# Fitting a nanobody to a pyocin immunity protein

A phenylalanine flanked by two prolines sits in a loop of our target, a pyocin immunity protein from the Pseudomonas putida group. Around it, loops, strands and helices offer a mix of greasy and charged side chains. Our binder is a nanobody, and its structures and binding outcomes here are all computed predictions, never assay measurements.

Target sequence: MNITQLKTYLDNLGRPLDELVAESIFPSGPILEPFPESLSIFIEPVPGLTASFWAETRAFESISVLLVEGFSEAPVYAHALPEPYSVCKSRESALKIFGEPMLSKGPFKMPIVLQELGGWDKFALTSMGYPELAIVVDYDVQLNVTGFAFTVKETGYERDRAEAQSLIAASEPHRS

Starting nanobody: EVQLVESGGGLVQAGGSLRLSCVASGITISPENVAWYRQPPGNERDWVATILENRVYFADSVKGRFTVSRDNAKNTLYLQMNSLEPEDTATYYCWDFYLDIWGQGTLVTVSS

Co-folded model of the target and the binder:
Amino acid sequence: MNITQLKTYLDNLGRPLDELVAESIFPSGPILEPFPESLSIFIEPVPGLTASFWAETRAFESISVLLVEGFSEAPVYAHALPEPYSVCKSRESALKIFGEPMLSKGPFKMPIVLQELGGWDKFALTSMGYPELAIVVDYDVQLNVTGFAFTVKETGYERDRAEAQSLIAASEPHRS
Amino acid sequence: EVQLVESGGGLVQAGGSLRLSCVASGITISPENVAWYRQPPGNERDWVATILENRVYFADSVKGRFTVSRDNAKNTLYLQMNSLEPEDTATYYCWDFYLDIWGQGTLVTVSS
């Protein structure tokens, strides 16, 4: 994917699926659900590239790129990415390129996950000219980059989880 | 209080079926961040299934026998277990790995 194609996706995050198909930004191909009544729905424009939409609003919330074959049978994205994403190969590189993450989940915080999840960082894309967007960088256990997700700043799932985390913090007896 | 609660476990004969439920209070269950694990008696927790984006992945030992579904009206995620074998005997857990929240577990016993 060249920089112009990436820009097209980033400029259209937040827009309804039906408008994006009508404008030929996404193909009219099959809409994917992992199971019945899933809260997110998906399009795979090409193997290894997955667009996610919030099912209730049909809003385009994320475009994900899988770079490394994992434990799953999911296809890997076979094409080059533009700079700086093409040279972002490790967590060390991601920190240099994007700065301090807004949110992180480390691999040492998941000791019972036998699937070798390496965690992730979420960065603001402000330095890339997209102050209303974020990027999630996924890692293996060696902190090599396995994929990217370009997102709206807060997806439907993230809104629900932020509410849950606030409820957990308010309900925890850390003061008593 | 935000909690995950599994239910639907019990005693079943080999070849039978059970449907486990995972219900969250105070949040919408995310299919992108849920895994099912099981802990056989006296053993470590084993991976069963993971939901990642548009795909569901299963351990080889359960592939083709187990499926996942959701009921939005009940905010409930299901694990459908068919063709059960004695080796499937375990306590089953749902886990939201984004929030790092585990349920209390539900016991499944498969008799010969």

Residues are numbered sequentially along each chain, not by an antibody scheme. Each round mutates the nanobody's parent sequence, the best design so far, and is compared with it.

## Round 1

Q: What does Ile27Tyr + Leu99Thr do?

A: Predicted affinity is about the same. Ile27 in CDR1 rests on the target's helical Ala164, while Leu99 in CDR3 lies against its Arg161, Ala164 and Gln165. Both replacements only graze that helix, and framework Tyr37 picks up the target's Pro111. Either these helix contacts contribute little or the new one compensates. The parent sequence stays.

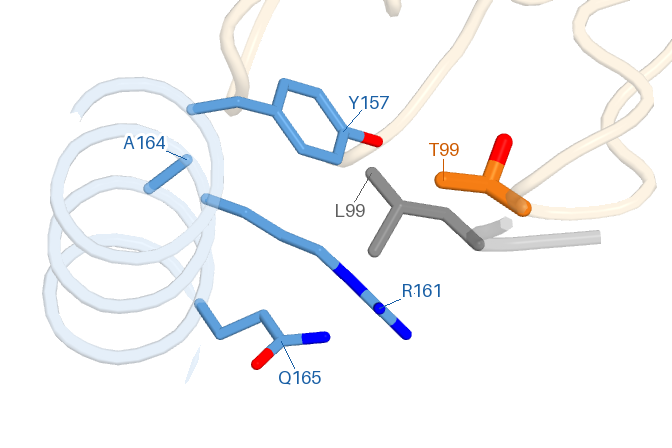
Leu99Thr beside the target's Arg161, Ala164 and Gln165, with the old side chain gray, the new one orange and target residues blue. Throughout, dashed lines are the polar contacts of just the one model drawn; some don't hold up in repeat predictions, and the text doesn't count them.

## Round 2

Q: How does Ile27Tyr + Glu53Gln + Phe97Met fare?

A: Predicted affinity falls. In the parent sequence, Glu53 in CDR2 and Phe97 in CDR3 make only glancing contact with the target. The variant has no reliable modelled pose, so contacts cannot explain the loss, and it is dropped.

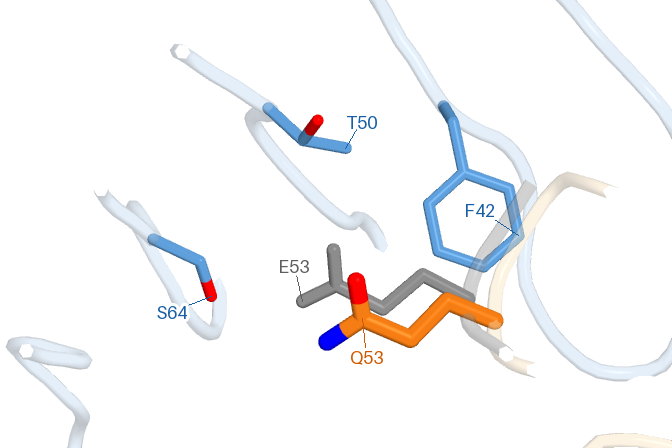
Glu53Gln near the target's Phe42, Thr50 and Ser64.

## Round 3

Q: What happens with Tyr98Val in CDR3?

A: Predicted affinity holds roughly level. Tyr98 lies against the target's Trp120 and Arg161, whereas the smaller valine just brushes its Lys105 and Arg161. With small contact changes elsewhere, the ring appears dispensable. The mutation is not kept.

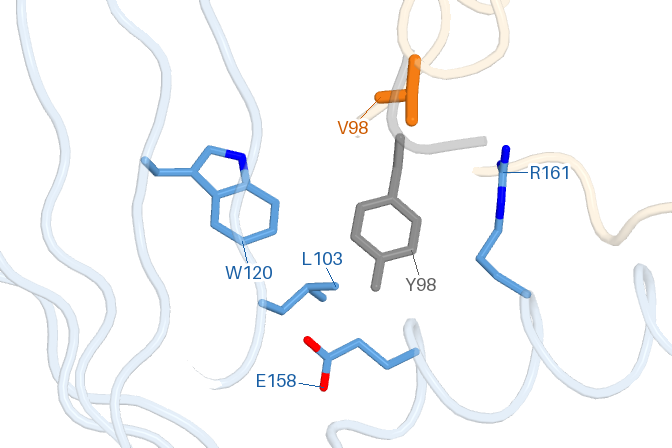
Tyr98Val near the target's Trp120 and Arg161.

## Round 4

Q: What about Asn54Leu in CDR2?

A: There is no clear change in predicted affinity. Asn54 touches the target's Phe42 and hydrogen-bonds to its Glu44. Leucine contacts both but cannot form that bond, suggesting an even trade of polar contact for greasy surface. Asn54 stays.

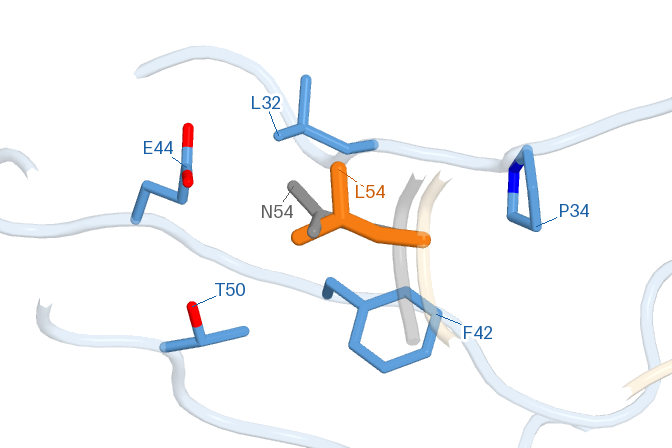
Asn54Leu beside the target's Phe42 and Glu44.

## Round 5

Q: Where does Val56Ser + Tyr98Phe lead?

A: The pair is predicted to impair binding. Serine removes the hydrophobic group that CDR2's Val56 sets against the target's Pro34, and phenylalanine removes Tyr98's hydroxyl. With no trustworthy pose, neither can be singled out, and both are discarded.

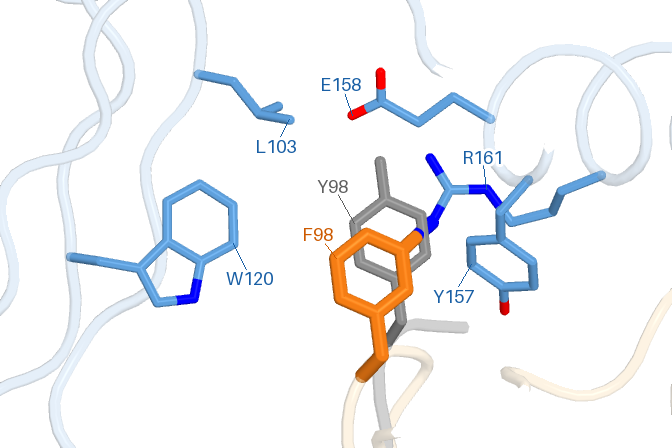
Tyr98Phe near the target's Trp120 and Arg161.

## Round 6

Q: What comes of Gly26Arg + Leu52Ile + Arg55Gln?

A: Predicted affinity barely moves. In CDR1, Arg26 settles on the target's Leu167, which glycine hardly reached. In CDR2, Ile52 keeps leucine's contact with the target's Phe71 and adds Met110, but Gln55 gives up arginine's salt bridge to the target's Glu44. Extra packing may offset the lost charge pair. The parent sequence is unchanged.

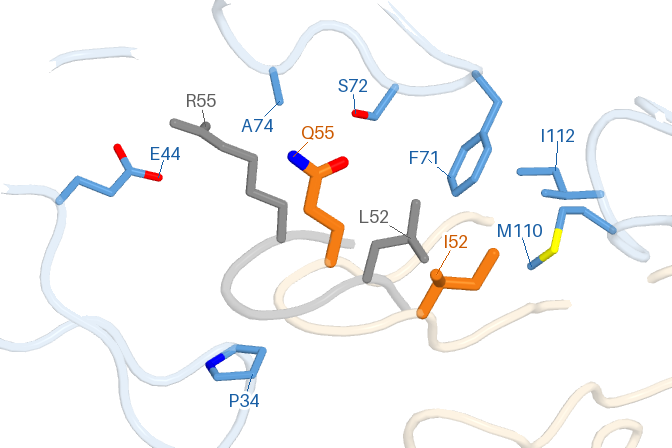
Leu52Ile and Arg55Gln with the target's Glu44, Phe71 and Met110.

## Round 7

Q: What does Tyr98Lys do?

A: Predicted affinity increases. In place of tyrosine's packing on the target's Trp120 and Arg161, Lys98 forms a salt bridge with the target's Asp138 and a backbone hydrogen bond to Trp120. A long, positive side chain can pair with that carboxylate as tyrosine and valine cannot, which plausibly explains the gain.

The pose also shifts. The nanobody's Tyr37 and Arg45 meet the target's Met110 and Pro111, while its Pro31 leaves Phe35, the phenylalanine between the prolines. This variant becomes the parent sequence.

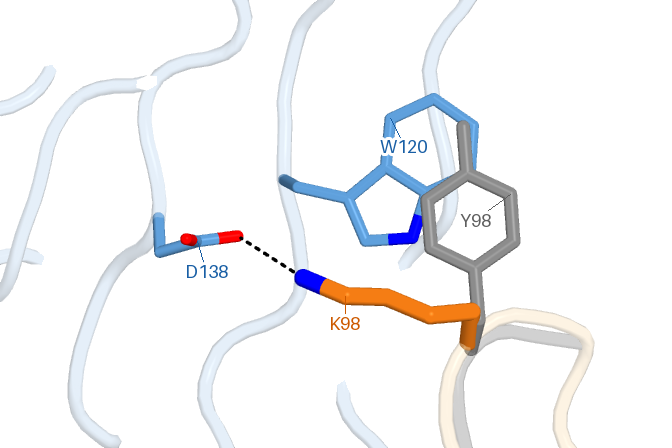
Tyr98Lys with the target's Trp120 and Asp138, the old binder laid onto the new pose.

## Round 8

Q: How does Ser30Asn + Glu53Phe + Val56Ile turn out?

A: This variant is predicted to bind more tightly. In the shifted pose, Glu53 lies on the target's Phe42 and Thr50 and hydrogen-bonds to its Ser64. Phe53 covers the same strand residues with a ring, which may suit this uncharged patch better than a carboxylate.

Ile56 contacts the target's Phe35 where valine met Pro34, and Pro31 returns to Phe35 too. Asn30 in CDR1 rests on the target's Tyr157, which serine only skimmed. The credit cannot be divided, and all three mutations are carried forward.

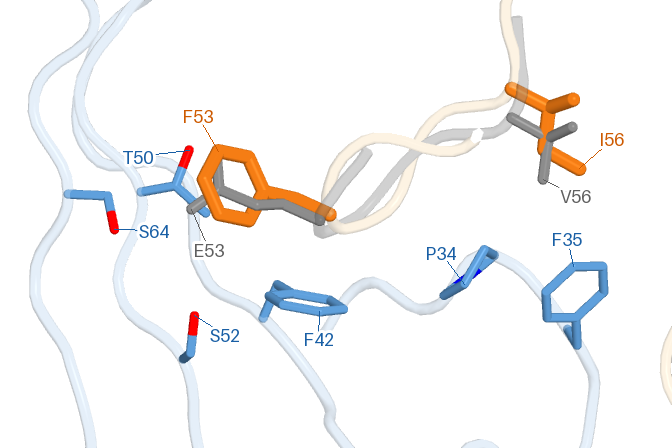
Glu53Phe and Val56Ile with the target's Pro34, Phe35, Phe42, Thr50 and Ser64.

## Round 9

Q: What follows from Thr28Ile + Asn54Phe?

A: Predicted affinity rises. Ile28 in CDR1 keeps threonine's contacts with the target's Tyr157 and Asp160 and adds a backbone hydrogen bond to Tyr157. Phe54 retains asparagine's contacts with the target's Leu32, Glu33 and Phe42, and extends to Glu44 and Thr50.

Leucine here made no clear difference in an earlier parent sequence, so any benefit may need a broad ring or the shifted pose. The gain could equally come from Ile28. Both mutations join the parent sequence.

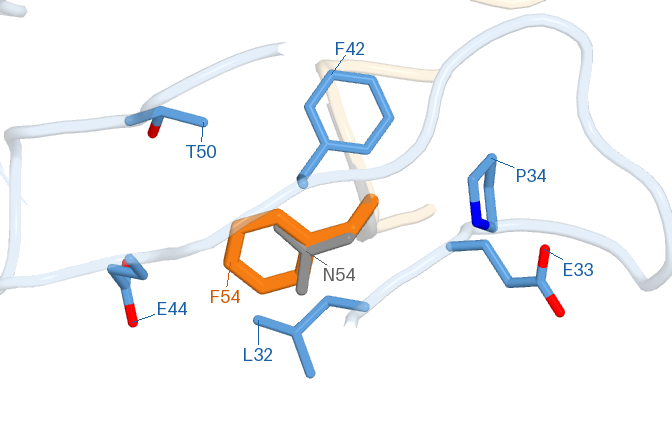
Asn54Phe among the target's Leu32, Glu33, Phe42, Glu44 and Thr50.

## Round 10

Q: What is the effect of Phe53Gly + Arg55Gly?

A: Predicted affinity decreases. Gly53 scarcely reaches the strand surface that phenylalanine covered, and Gly55 loses the salt bridge to the target's Glu44. The nanobody's Asp60 also comes near the target's like-charged Glu73. Lost contacts and a floppier CDR2 are likely causes, and the variant is set aside.

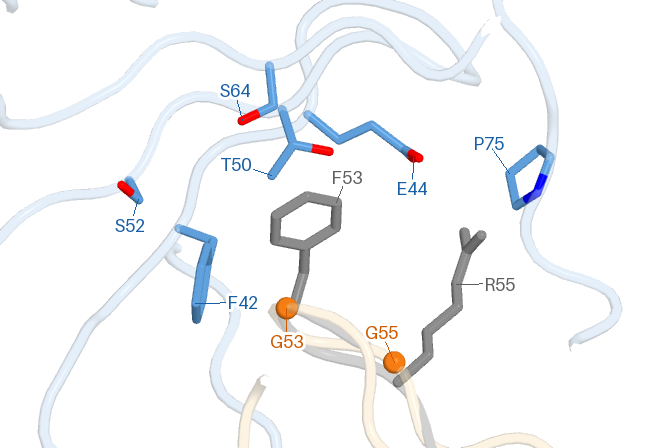
Phe53Gly and Arg55Gly near the target's Phe42, Glu44, Thr50 and Ser64.

## Round 11

Q: How does Ile56Trp fare?

A: Predicted affinity falls sharply. Tryptophan contacts the target's Phe35 just as isoleucine does, yet Lys98, over in CDR3, loses its packing on the target's Trp120. The bulky ring may nudge the whole nanobody out of place, though the contacts alone hardly explain so large a drop. Ile56 stays.

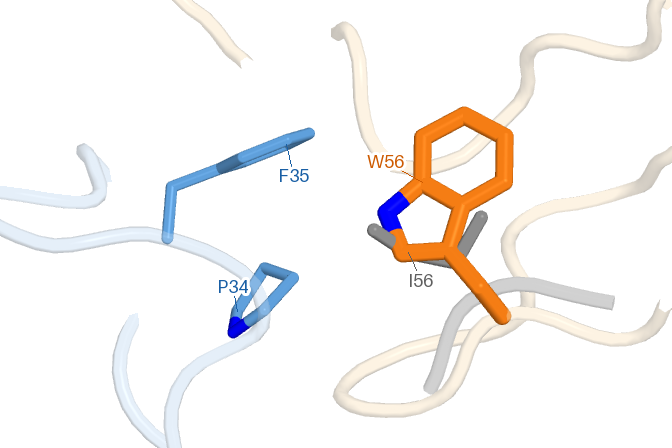
Ile56Trp beside the target's Pro34 and Phe35.

## Round 12

Q: What happens with Ile28Asp + Phe53Glu + Phe54Pro?

A: The variant is predicted to bind much more weakly. Asp28 loses the hold on the target's Tyr157 and Asp160, perhaps repelled by the latter. Glu53 keeps the target's Phe42 but leaves Thr50 and Ser64, while Pro54 no longer reaches its Glu33 or Glu44. Stripping hydrophobic surface from both loops probably adds up. None of these mutations is kept.

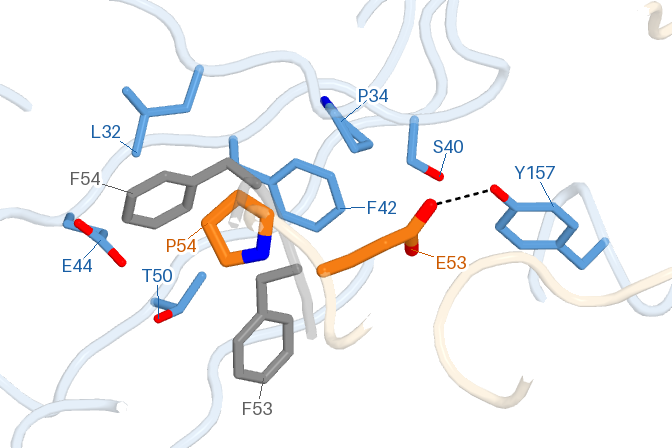
Phe54Pro and Phe53Glu near the target's Leu32, Pro34, Phe42 and Thr50.

## Round 13

Q: What about Phe53Ile + Phe54Arg + Trp95Phe?

A: Predicted affinity decreases steeply. Both CDR2 rings on the target's Phe42 are gone, and so is CDR3's Trp95, which lay against the target's Phe108, Val113 and Leu117. Losing aromatic cover is a reasonable suspect, but the modelled pose is too uncertain to tell. The parent sequence stands.

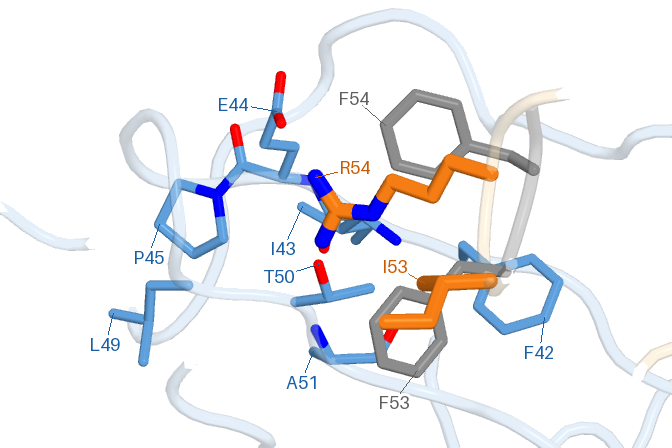
Phe54Arg and Phe53Ile near the target's Phe42, Glu44 and Thr50, the variant laid onto the earlier design's pose.

## Round 14

Q: Where does Trp95Leu + Phe97Leu lead?

A: Predicted affinity is essentially unchanged. Leu95 trades tryptophan's contacts for the target's Met110, and Leu97 engages its Met110 and Leu117 where phenylalanine made only light contact. This greasy patch seems to accept different hydrophobic shapes, hinting that the previous round's trouble lay in CDR2. The pair is not adopted.

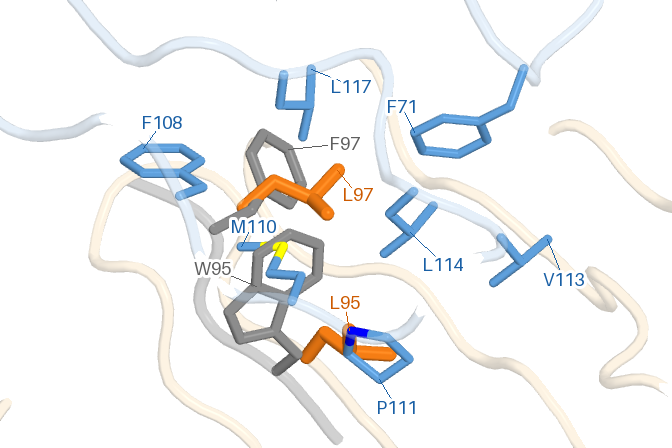
Trp95Leu and Phe97Leu near the target's Phe108, Met110, Val113 and Leu117.

## Round 15

Q: What does Asn30Trp + Arg55Tyr do?

A: The pair is predicted to impair binding severely. Trp30 adds the target's Leu39 and Trp54 to asparagine's contact with Tyr157. Tyr55 replaces the salt bridge to the target's Glu44 with a hydrogen bond and touches its Ala74 and Pro75.

Meanwhile, the nanobody's Ile28 and Arg70 lose backbone hydrogen bonds to the target's Tyr157 and Glu37, and its Ile51 leaves Pro34. The larger rings may win local contacts at the expense of the overall fit. Both are dropped.

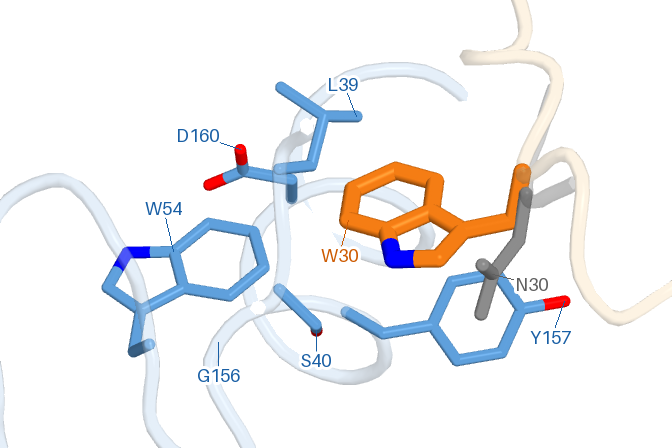
Asn30Trp near the target's Leu39, Trp54 and Tyr157.

## The resulting design

The best design is the one from round 9, carrying Thr28Ile + Ser30Asn + Glu53Phe + Asn54Phe + Val56Ile + Tyr98Lys. It is predicted to bind far more tightly than the starting nanobody, with moderate confidence in the modelled interface.

Final nanobody: EVQLVESGGGLVQAGGSLRLSCVASGIIINPENVAWYRQPPGNERDWVATILFFRIYFADSVKGRFTVSRDNAKNTLYLQMNSLEPEDTATYYCWDFKLDIWGQGTLVTVSS

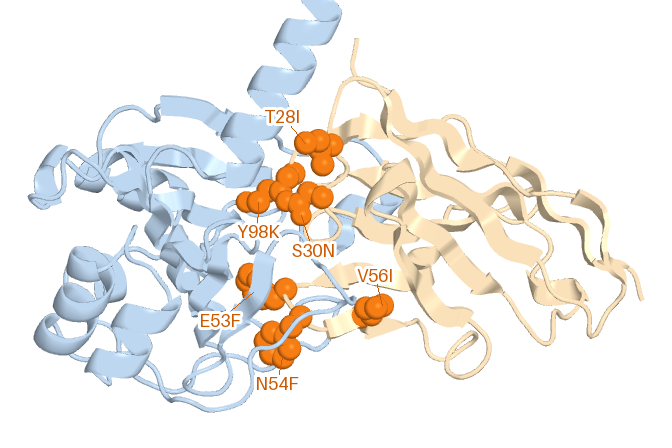
The final complex, with the target pale blue, the binder pale orange and the side chains that differ from the start as orange spheres.

## What this target wants

The predictions favor a positive side chain at binder position 98, facing the target's Asp138. Lysine there is the only gain traced to a single mutation.

They also favor aromatic rings at binder positions 53 and 54, over the target's Phe42 and Thr50, and Ile28 and Asn30 against its Tyr157, though these all arrived in combinations. The target's Phe35 is surrounded by the binder's Pro31, Ile51, Ile56 and framework residues, with a medium-sized hydrophobic side chain preferred at 56. Arg55 pairs with the target's Glu44, although a variant without that bridge held level. Binder positions 95 and 97 tolerate different hydrophobic residues.

The predictions argue against tryptophan at 56, against removing the rings at 53 and 54, and against combining Trp30 with Tyr55. On this surface, a larger side chain appears to help only when the rest of the interface keeps its fit.